# Substitutions in a nanobody directed at a PilZ domain-containing protein

Target, a PilZ domain-containing protein from Spirochaetota: MNTQDLRKEYRIPANELPPEYTRFTILLGHEHEAEVQTADLSLGGFGFITDRTLDDFIQGSRLVLYPLGRDQPLYGIVVHAATTDKGTRVGVQLQELGGYQEYRTAIQKILQHIDRTNQS

Starting nanobody: QVQLQESGGGLVQAGGSLRLSCAASGSTSGIALMGWYRQAPGKEREFVAAIAYSGRRFYADSVKGRFTISRDNAKNTVYLQMNSLKPEDTAVYYCAVFTSVPGGEMYWGQGTQVTVSS

The two are predicted to dock like this:
Amino acid sequence: MNTQDLRKEYRIPANELPPEYTRFTILLGHEHEAEVQTADLSLGGFGFITDRTLDDFIQGSRLVLYPLGRDQPLYGIVVHAATTDKGTRVGVQLQELGGYQEYRTAIQKILQHIDRTNQS
Amino acid sequence: QVQLQESGGGLVQAGGSLRLSCAASGSTSGIALMGWYRQAPGKEREFVAAIAYSGRRFYADSVKGRFTISRDNAKNTVYLQMNSLKPEDTAVYYCAVFTSVPGGEMYWGQGTQVTVSS
């Protein structure tokens, strides 16, 4: 993993995230909300694990999601989903809508911290 | 396809109130989130507030405590009560609707002008 790479594709594992980004609530349809466990995230993407079934995460499906304690929605599109021994693993591409600018700023700060640590 | 009809914008003095409405029609099954964005001249469109079908509400920090969002699910209508308005709230306000099934879409209204004079 290239920790000096600040491009959209660099993924921060959950154990390096502030607590508010370790779990998200997702709105899958008009009646469904679920809490999910963050696997990793990046400037442009969000990966999570859930006990919900694969059927809820068809490629191209849209999600509204928000991290613990935040009041601004993020918007995403499912790009990949698979069953694993830890649950359903889902990858989401984030859209530049809702609270994305606050999210981007927070992730950039985390990436800067990681970069400074690796340069020390 | 979803059509959006906004109303309720206008001119108001600072400290005043306005109430925006937006009614969704057409293929409205699967509407998961309804809300409002705004765009001031020379600035990018920014999130204001949203409400999920479940009733969970979301607000931008700049409007918390002053704006209240609500929805009538039977009418597919979202409302934004804007109190304690400030000149910096001046913008075109856009209704936005997110659908969730399959290949869900983001739909936008044509916008309604809100002008807050000092």

The site comprised target strand residues, including L27, R62, V64, Y66 and Y75, and neighbouring loops carrying H30, E31, D71, P73 and G98. All structures and binding outcomes described here were computed, and none was measured. Numbering is sequential along each chain and follows no antibody scheme. Each mutant was made from and compared with the parent sequence, meaning the best nanobody at that point.

## 1. S54D/G104N

Binder S54 (CDR2) hydrogen-bonded to target E33, and the backbone of binder G104 (CDR3) to target R62. Carrying S54D/G104N, the binder was predicted to interact far more weakly than the parent sequence. No reliable pose emerged. Aspartate may have repelled target E33, or the loop may have needed glycine's flexibility.

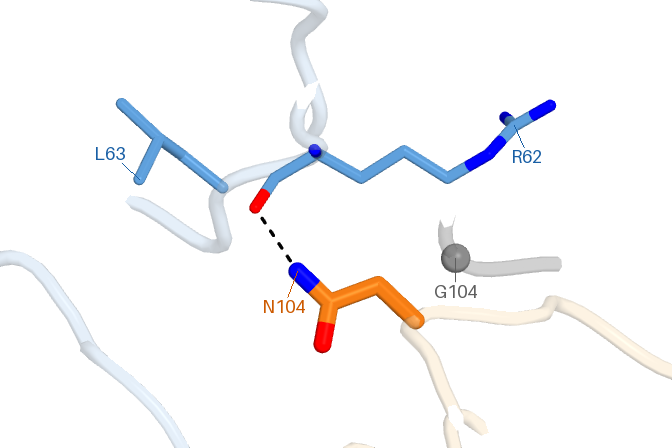
G104N beside target R62 and L63, with the old side chain gray, the new one orange and target residues blue. Throughout, dashed lines are the polar contacts of just the one model drawn; only those that persist from model to model count as bonds in the text.

## 2. S54R/V101G

Binder S54 bonded to target E33, while V101 in CDR3 had no stable contact. This mutant was predicted to bind better and became the parent sequence. The arginine rested against target E31, and the glycine formed a backbone-to-backbone hydrogen bond with target R62. Binder L33 and P102 also gained contacts with target L27 and S61, respectively. Glycine plausibly let CDR3 settle along the strand.

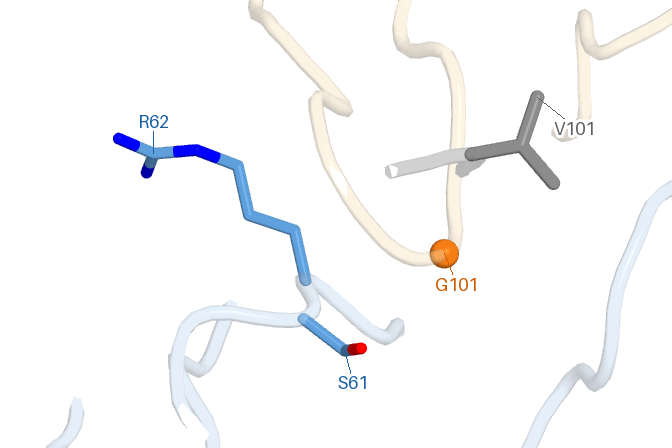
V101G with target S61 and R62.

## 3. A52T/G103I

Binder A52 (CDR2) grazed target L27, and G103 (CDR3) had no lasting partner. With A52T/G103I swapped in, the nanobody ended up a weaker predicted binder. Threonine packed against target L27 and isoleucine found no partner, while the recently gained contacts of binder L33 and P102 disappeared. Either branched side chain may have displaced its neighbours.

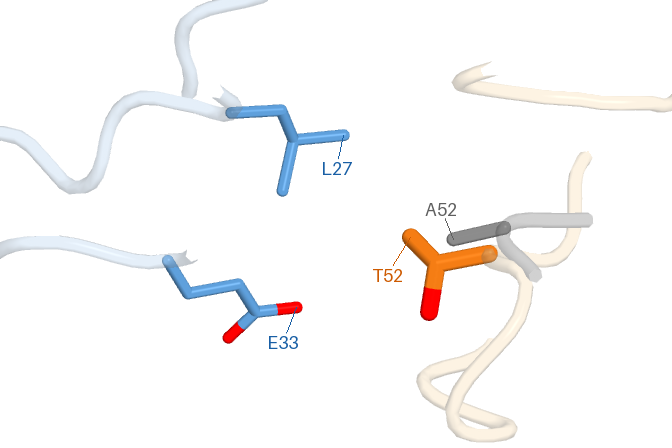
A52T with target L27 and E33.

## 4. S29K/A52G

The backbone of binder S29 (CDR1) hydrogen-bonded to target H30, and binder A52 brushed target L27. Given S29K/A52G, the nanobody was expected to bind about as well as the parent sequence, which was retained. Neither new residue held a contact, suggesting that the original ones contributed little.

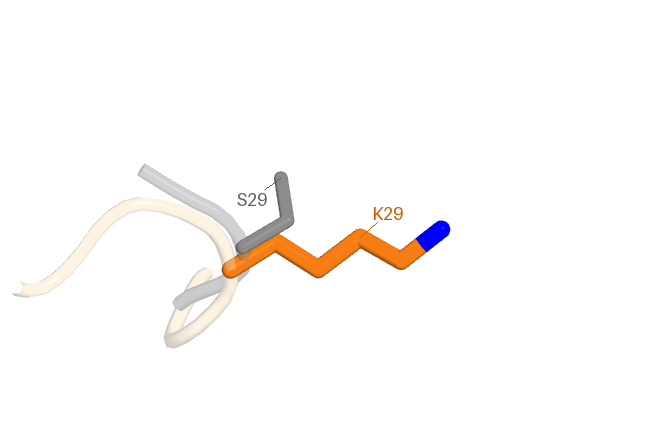
S29K, with no target residue near enough to draw.

## 5. L33Y/R56I

Binder L33 (CDR1) lay against target L27, V64, P73 and Y75, and binder R56 (CDR2) packed and hydrogen-bonded with target Y66. With L33Y/R56I in place, predicted binding fell far below that of the parent sequence. The complex could not be modelled confidently. Tyrosine may have overfilled the hydrophobic patch, and isoleucine could not replace arginine's side-chain bond.

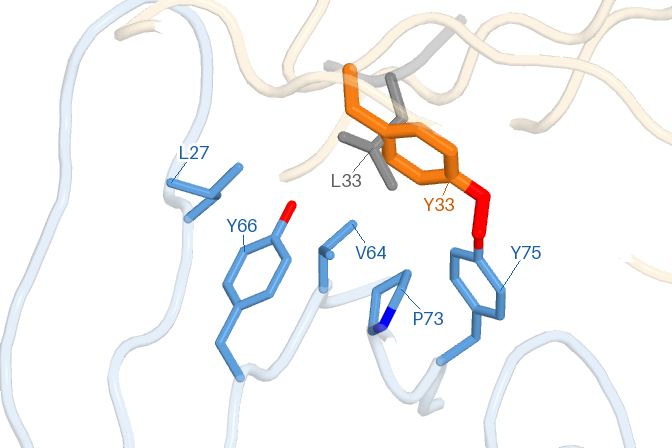
L33Y with target L27, V64, Y66, P73 and Y75.

## 6. I31V/Y53V

Binder I31 (CDR1) skimmed target H30, while Y53 (CDR2) covered target H30 and E31. The mutant's affinity was estimated to be lower than that of the parent sequence. Binder V31 stayed peripheral, V53 reached only target H30, and the contacts with target L27 and S61 lapsed. Valine was probably too short to replace the ring.

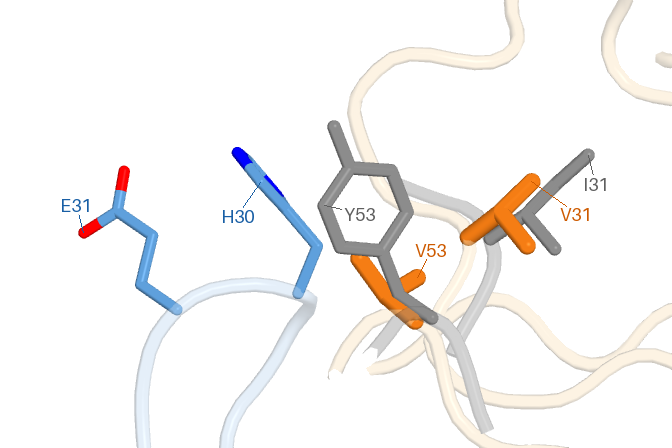
Y53V and I31V with target H30 and E31.

## 7. Y59E/F98N

Binder Y59 (CDR2) lightly touched target D71 and Q72, and F98 (CDR3) nestled among target R62, L63, V64 and Y75. Carrying Y59E/F98N, the binder formed a weaker predicted interaction. Glutamate gained a backbone hydrogen bond to target D71, but asparagine contacted only target Y75. Lost aromatic packing likely outweighed the new bond.

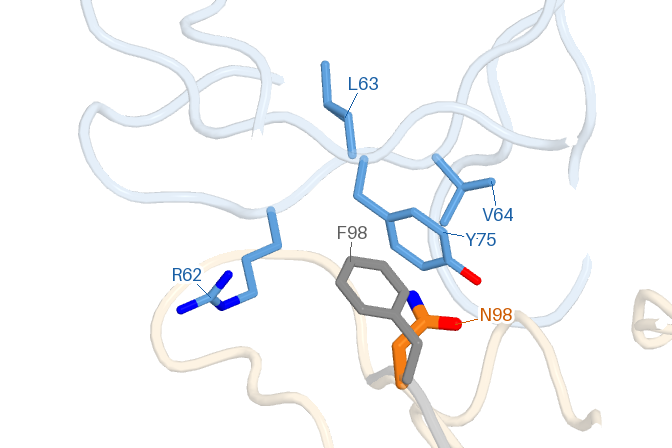
F98N with target R62, L63, V64 and Y75.

## 8. A32Y/R54Q

Binder A32 (CDR1) grazed target G29 and H30, and binder R54 leaned on target E31. This mutant was computed to bind far worse. Tyrosine hydrogen-bonded to the backbone of target L27–G29 and packed there and against V64, while glutamine merely brushed target H30. Binder L33 lost target L27 and P73, suggesting that the ring made its contacts by disturbing existing ones.

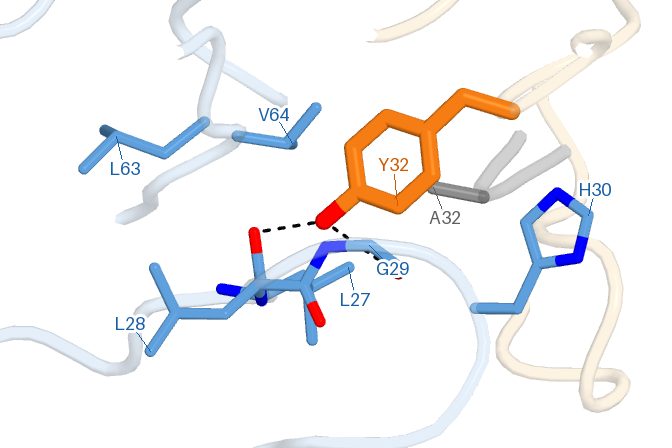
A32Y with target L27–H30, L63 and V64.

## 9. Y53F/F98G

Binder Y53 touched target H30 and E31, and binder F98 touched target R62–V64 and Y75. Introducing Y53F/F98G left a weaker binder in the prediction. Phenylalanine preserved the tyrosine's contacts, whereas glycine kept none, and binder S100 lost its bond to target G29. Removing the CDR3 ring was the likelier cause.

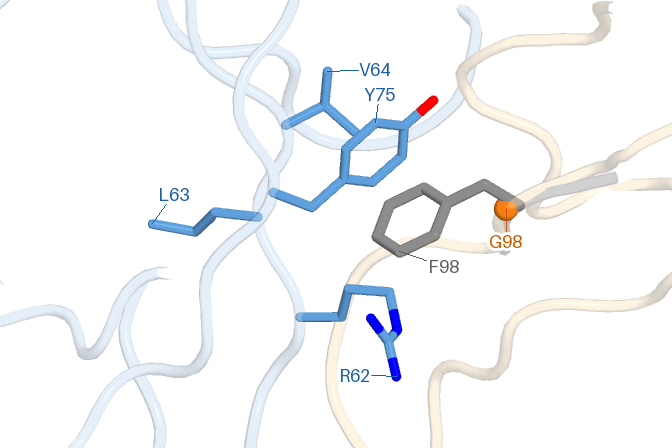
F98G with target R62, L63, V64 and Y75.

## 10. R56K/S100A

Binder R56 hydrogen-bonded to target Y66, and S100 (CDR3) to the backbone of target G29. Given R56K/S100A, the nanobody was expected to bind better, and it became the parent sequence. Lysine still lay against target Y66 and added a salt bridge to D71. Alanine packed against target L28, and binder R54 now met target E33, although contacts with target L27 and S61 faded. Charge pairing and nonpolar packing may together have repaid the lost hydrogen bonds.

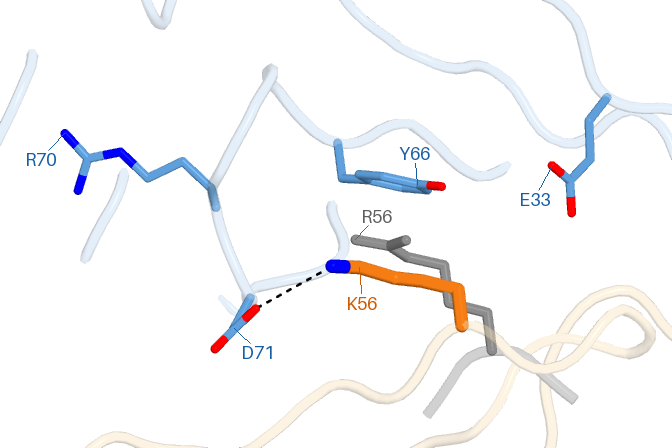
R56K with target E33, Y66, R70 and D71.

## 11. G103I/M106L

In CDR3, G103 had no steady partner and M106 rested on target Y75. With G103I/M106L in place, the binder was predicted to underperform the parent sequence greatly. Isoleucine remained unengaged, and leucine contacted target L97 instead of Y75. Methionine's reach, glycine's flexibility or both may have mattered.

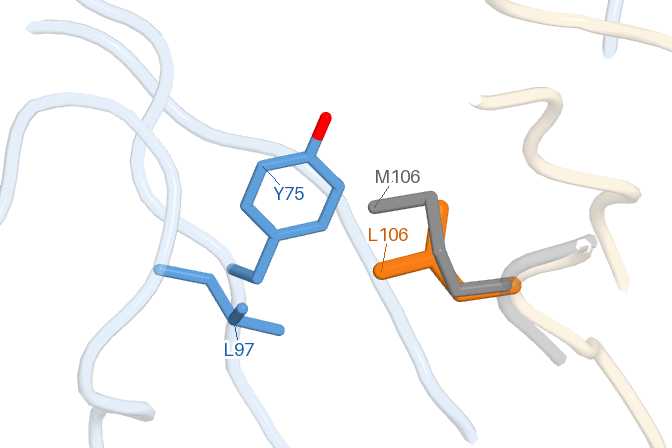
M106L with target Y75 and L97.

## 12. A52T/G103I

In this parent sequence too, binder A52 only grazed target L27 and binder G103 lacked a stable contact. Affinity with A52T/G103I was estimated to be lower. Threonine again packed against target L27, isoleucine again found nothing, and the contacts did not explain the decline.

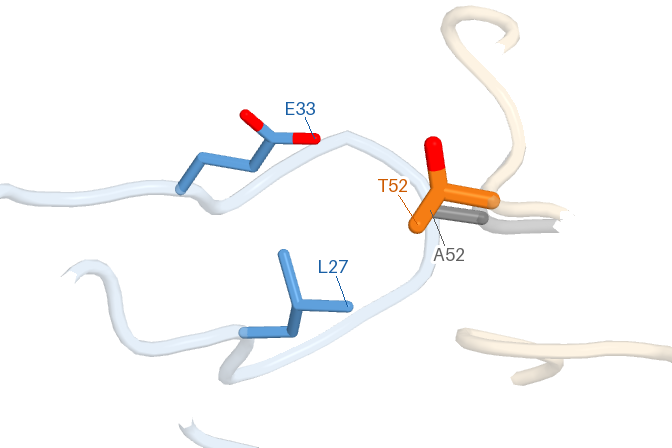
A52T beside target L27 and E33.

## 13. I31H/A100D

Binder I31 skimmed target G29 and H30, and binder A100 sat against target L28. Carrying I31H/A100D, the binder formed a far weaker modelled interaction. Histidine stayed marginal, while aspartate met target G29 and bonded to the H30 backbone. Binder Y53 and R54 lost target E31 and E33, respectively. A carboxylate may have been costly to bury here.

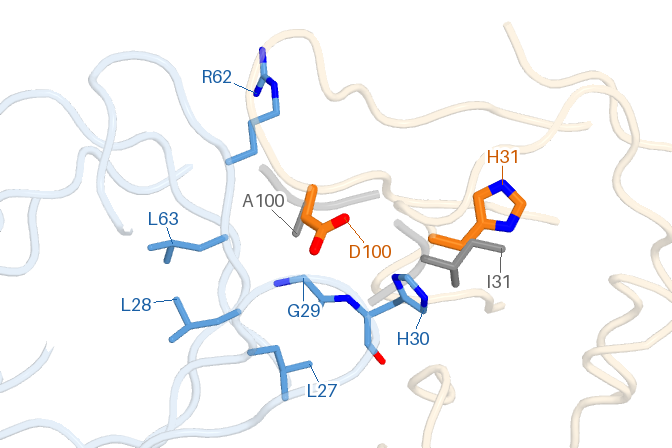
A100D and I31H with target L27–H30, R62 and L63.

## 14. P102G/G103I

Binder P102 (CDR3) brushed target I58 and S61, while binder G103 made no lasting contact. This mutant was predicted to bind far worse. The new glycine grazed target S61 and isoleucine packed against it, but binder A100 left target L28. Replacing the proline–glycine pair probably altered the loop's shape.

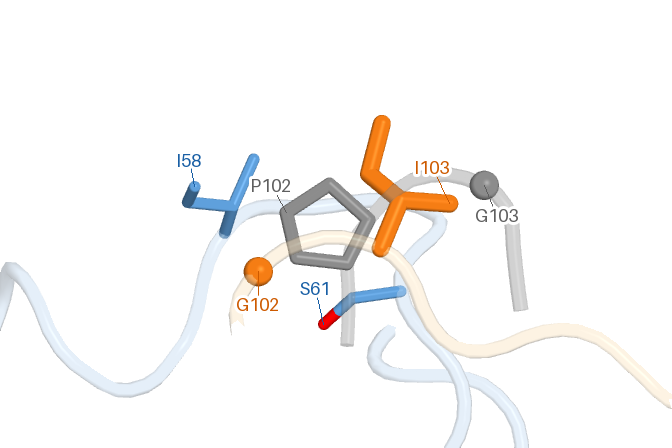
P102G and G103I with target I58 and S61.

## 15. R54S/G101A

Binder R54 lay against target E33, and binder G101 paired with the backbone of target R62. Swapping in R54S/G101A produced a much weaker predicted binder. Serine hydrogen-bonded to target E33. Alanine's backbone bonded to target G29 instead of R62, and binder G104 also released R62. The added methyl group may have shifted CDR3 off the strand.

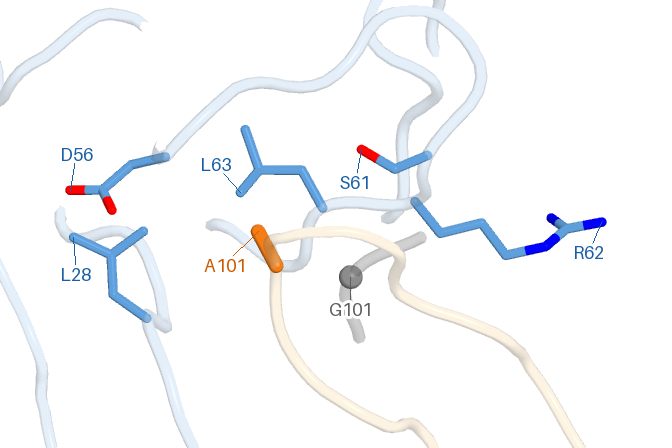
G101A with target L28, D56 and S61–L63.

## 16. L33F/Y59K

Binder L33 contacted target V64, P73 and Y75, and binder Y59 grazed target D71. Given L33F/Y59K, the nanobody was expected to bind far worse. Phenylalanine met target L27 and V64 but abandoned P73 and Y75. The new lysine stayed peripheral, and binder K56 lost its salt bridge. As with L33Y, a ring may have fitted the leucine's space poorly.

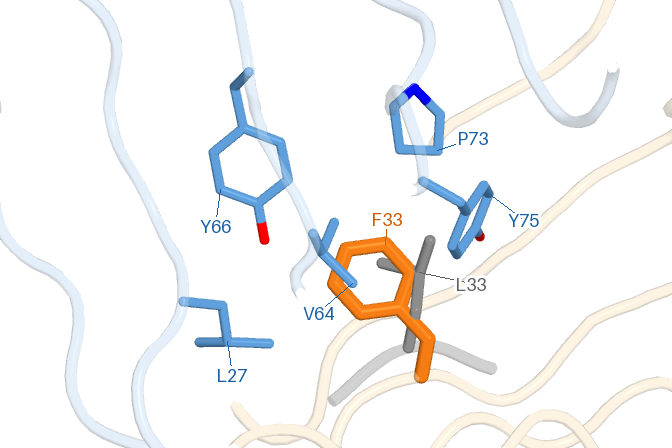
L33F with target L27, V64, Y66, P73 and Y75.

## 17. K56R/F58I

Binder K56 engaged target Y66 and D71, and F58 (CDR2) spanned target Y66 and D71–P73. With K56R/F58I in place, computed binding fell far short of the parent sequence's. Arginine kept target Y66, hydrogen-bonded to T25 and formed a salt bridge with E33, while isoleucine lost target Q72 and P73. Framework Y37 and F47 moved off target G98. Reversing the earlier lysine substitution and removing the ring could both have contributed.

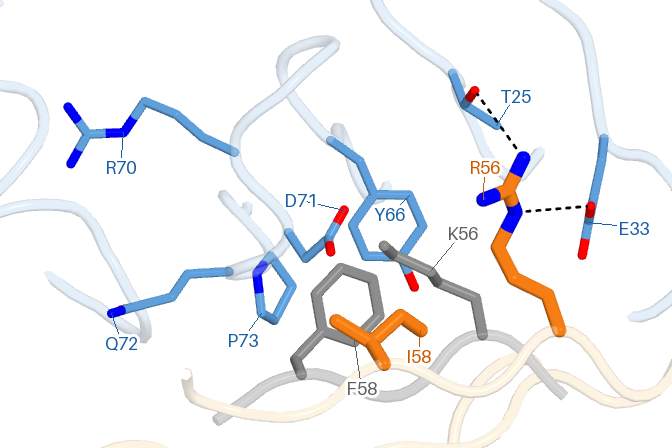
F58I and K56R with target T25, E33, Y66 and R70–P73.

## 18. I31Y/P102L

Binder I31 lightly touched target G29 and H30, as binder P102 did target I58 and S61. The mutant's estimated affinity was close to that of the parent sequence, which was kept. Tyrosine only skimmed target H30, and leucine packed against target I58. Both positions seemed peripheral enough to accept larger residues.

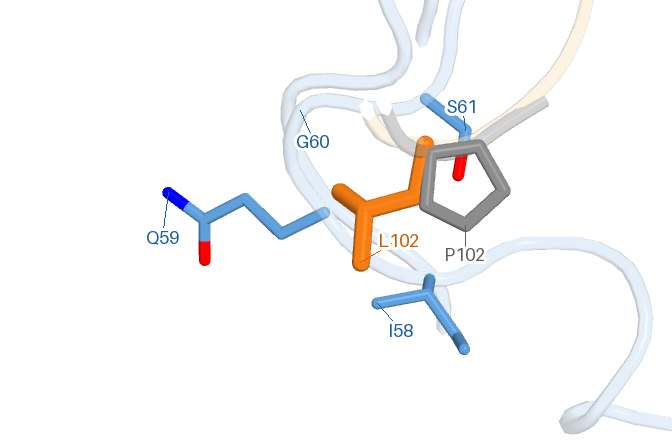
P102L with target I58–S61.

## 19. R54S/F98Y

Binder R54 touched target E33, and binder F98 lay among target R62–V64 and Y75. Carrying R54S/F98Y, the binder roughly matched the parent sequence in predicted strength, and neither substitution was kept. Serine hydrogen-bonded to target E33. Tyrosine retained the ring's packing and added hydrogen bonds to target Q95 and the G76 backbone, perhaps merely replacing bonds to water. The tolerance of R54S here pointed to G101A as the main liability in mutant 15, unless tyrosine masked a loss.

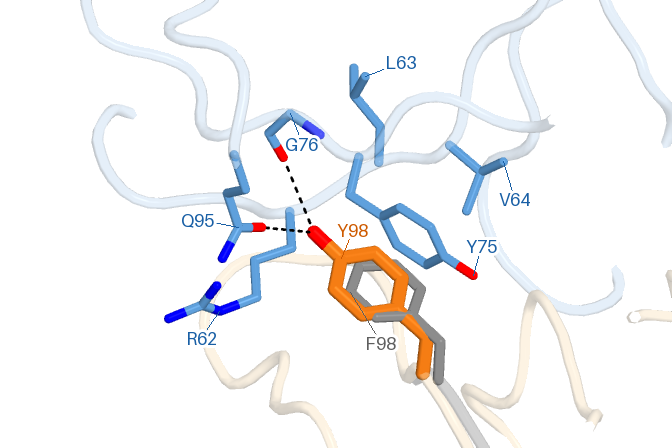
F98Y with target R62–V64, Y75, G76 and Q95.

## Resulting design and target preferences

The best design was mutant 10, carrying S54R/R56K/S100A/V101G. It was predicted to bind far better than the starting nanobody, and its interface was modelled with moderate confidence.

Final sequence: QVQLQESGGGLVQAGGSLRLSCAASGSTSGIALMGWYRQAPGKEREFVAAIAYRGKRFYADSVKGRFTISRDNAKNTVYLQMNSLKPEDTAVYYCAVFTAGPGGEMYWGQGTQVTVSS

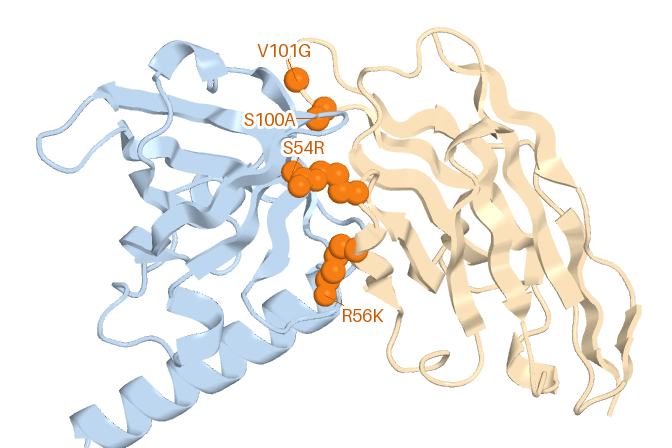
The final complex, with the target pale blue, the binder pale orange and side chains that differ from the start as orange spheres.

Because substitutions came in pairs, preferences at single positions remained inferences. The predictions favored a hydrophobic centre over target V64, Y66, P73 and Y75, built from binder L33, F58, M106 and phenylalanine or tyrosine at 98. Around it, they favored an aromatic residue at binder position 53 and lysine at 56, facing target D71. In CDR3 they favored alanine at 100 and glycines at 101, 103 and 104, with backbone bonds to target R62. Binder positions 29, 31 and 102 tolerated some change, and 54 accepted arginine or serine.

The predictions disfavored mutants with rings at binder positions 32 or 33, without rings at 53, 58 or 98, with aspartate at 54 or 100, or with isoleucine at 103. They favored preserving the central packing and the fit of CDR3 against the target strand over simply adding contacts.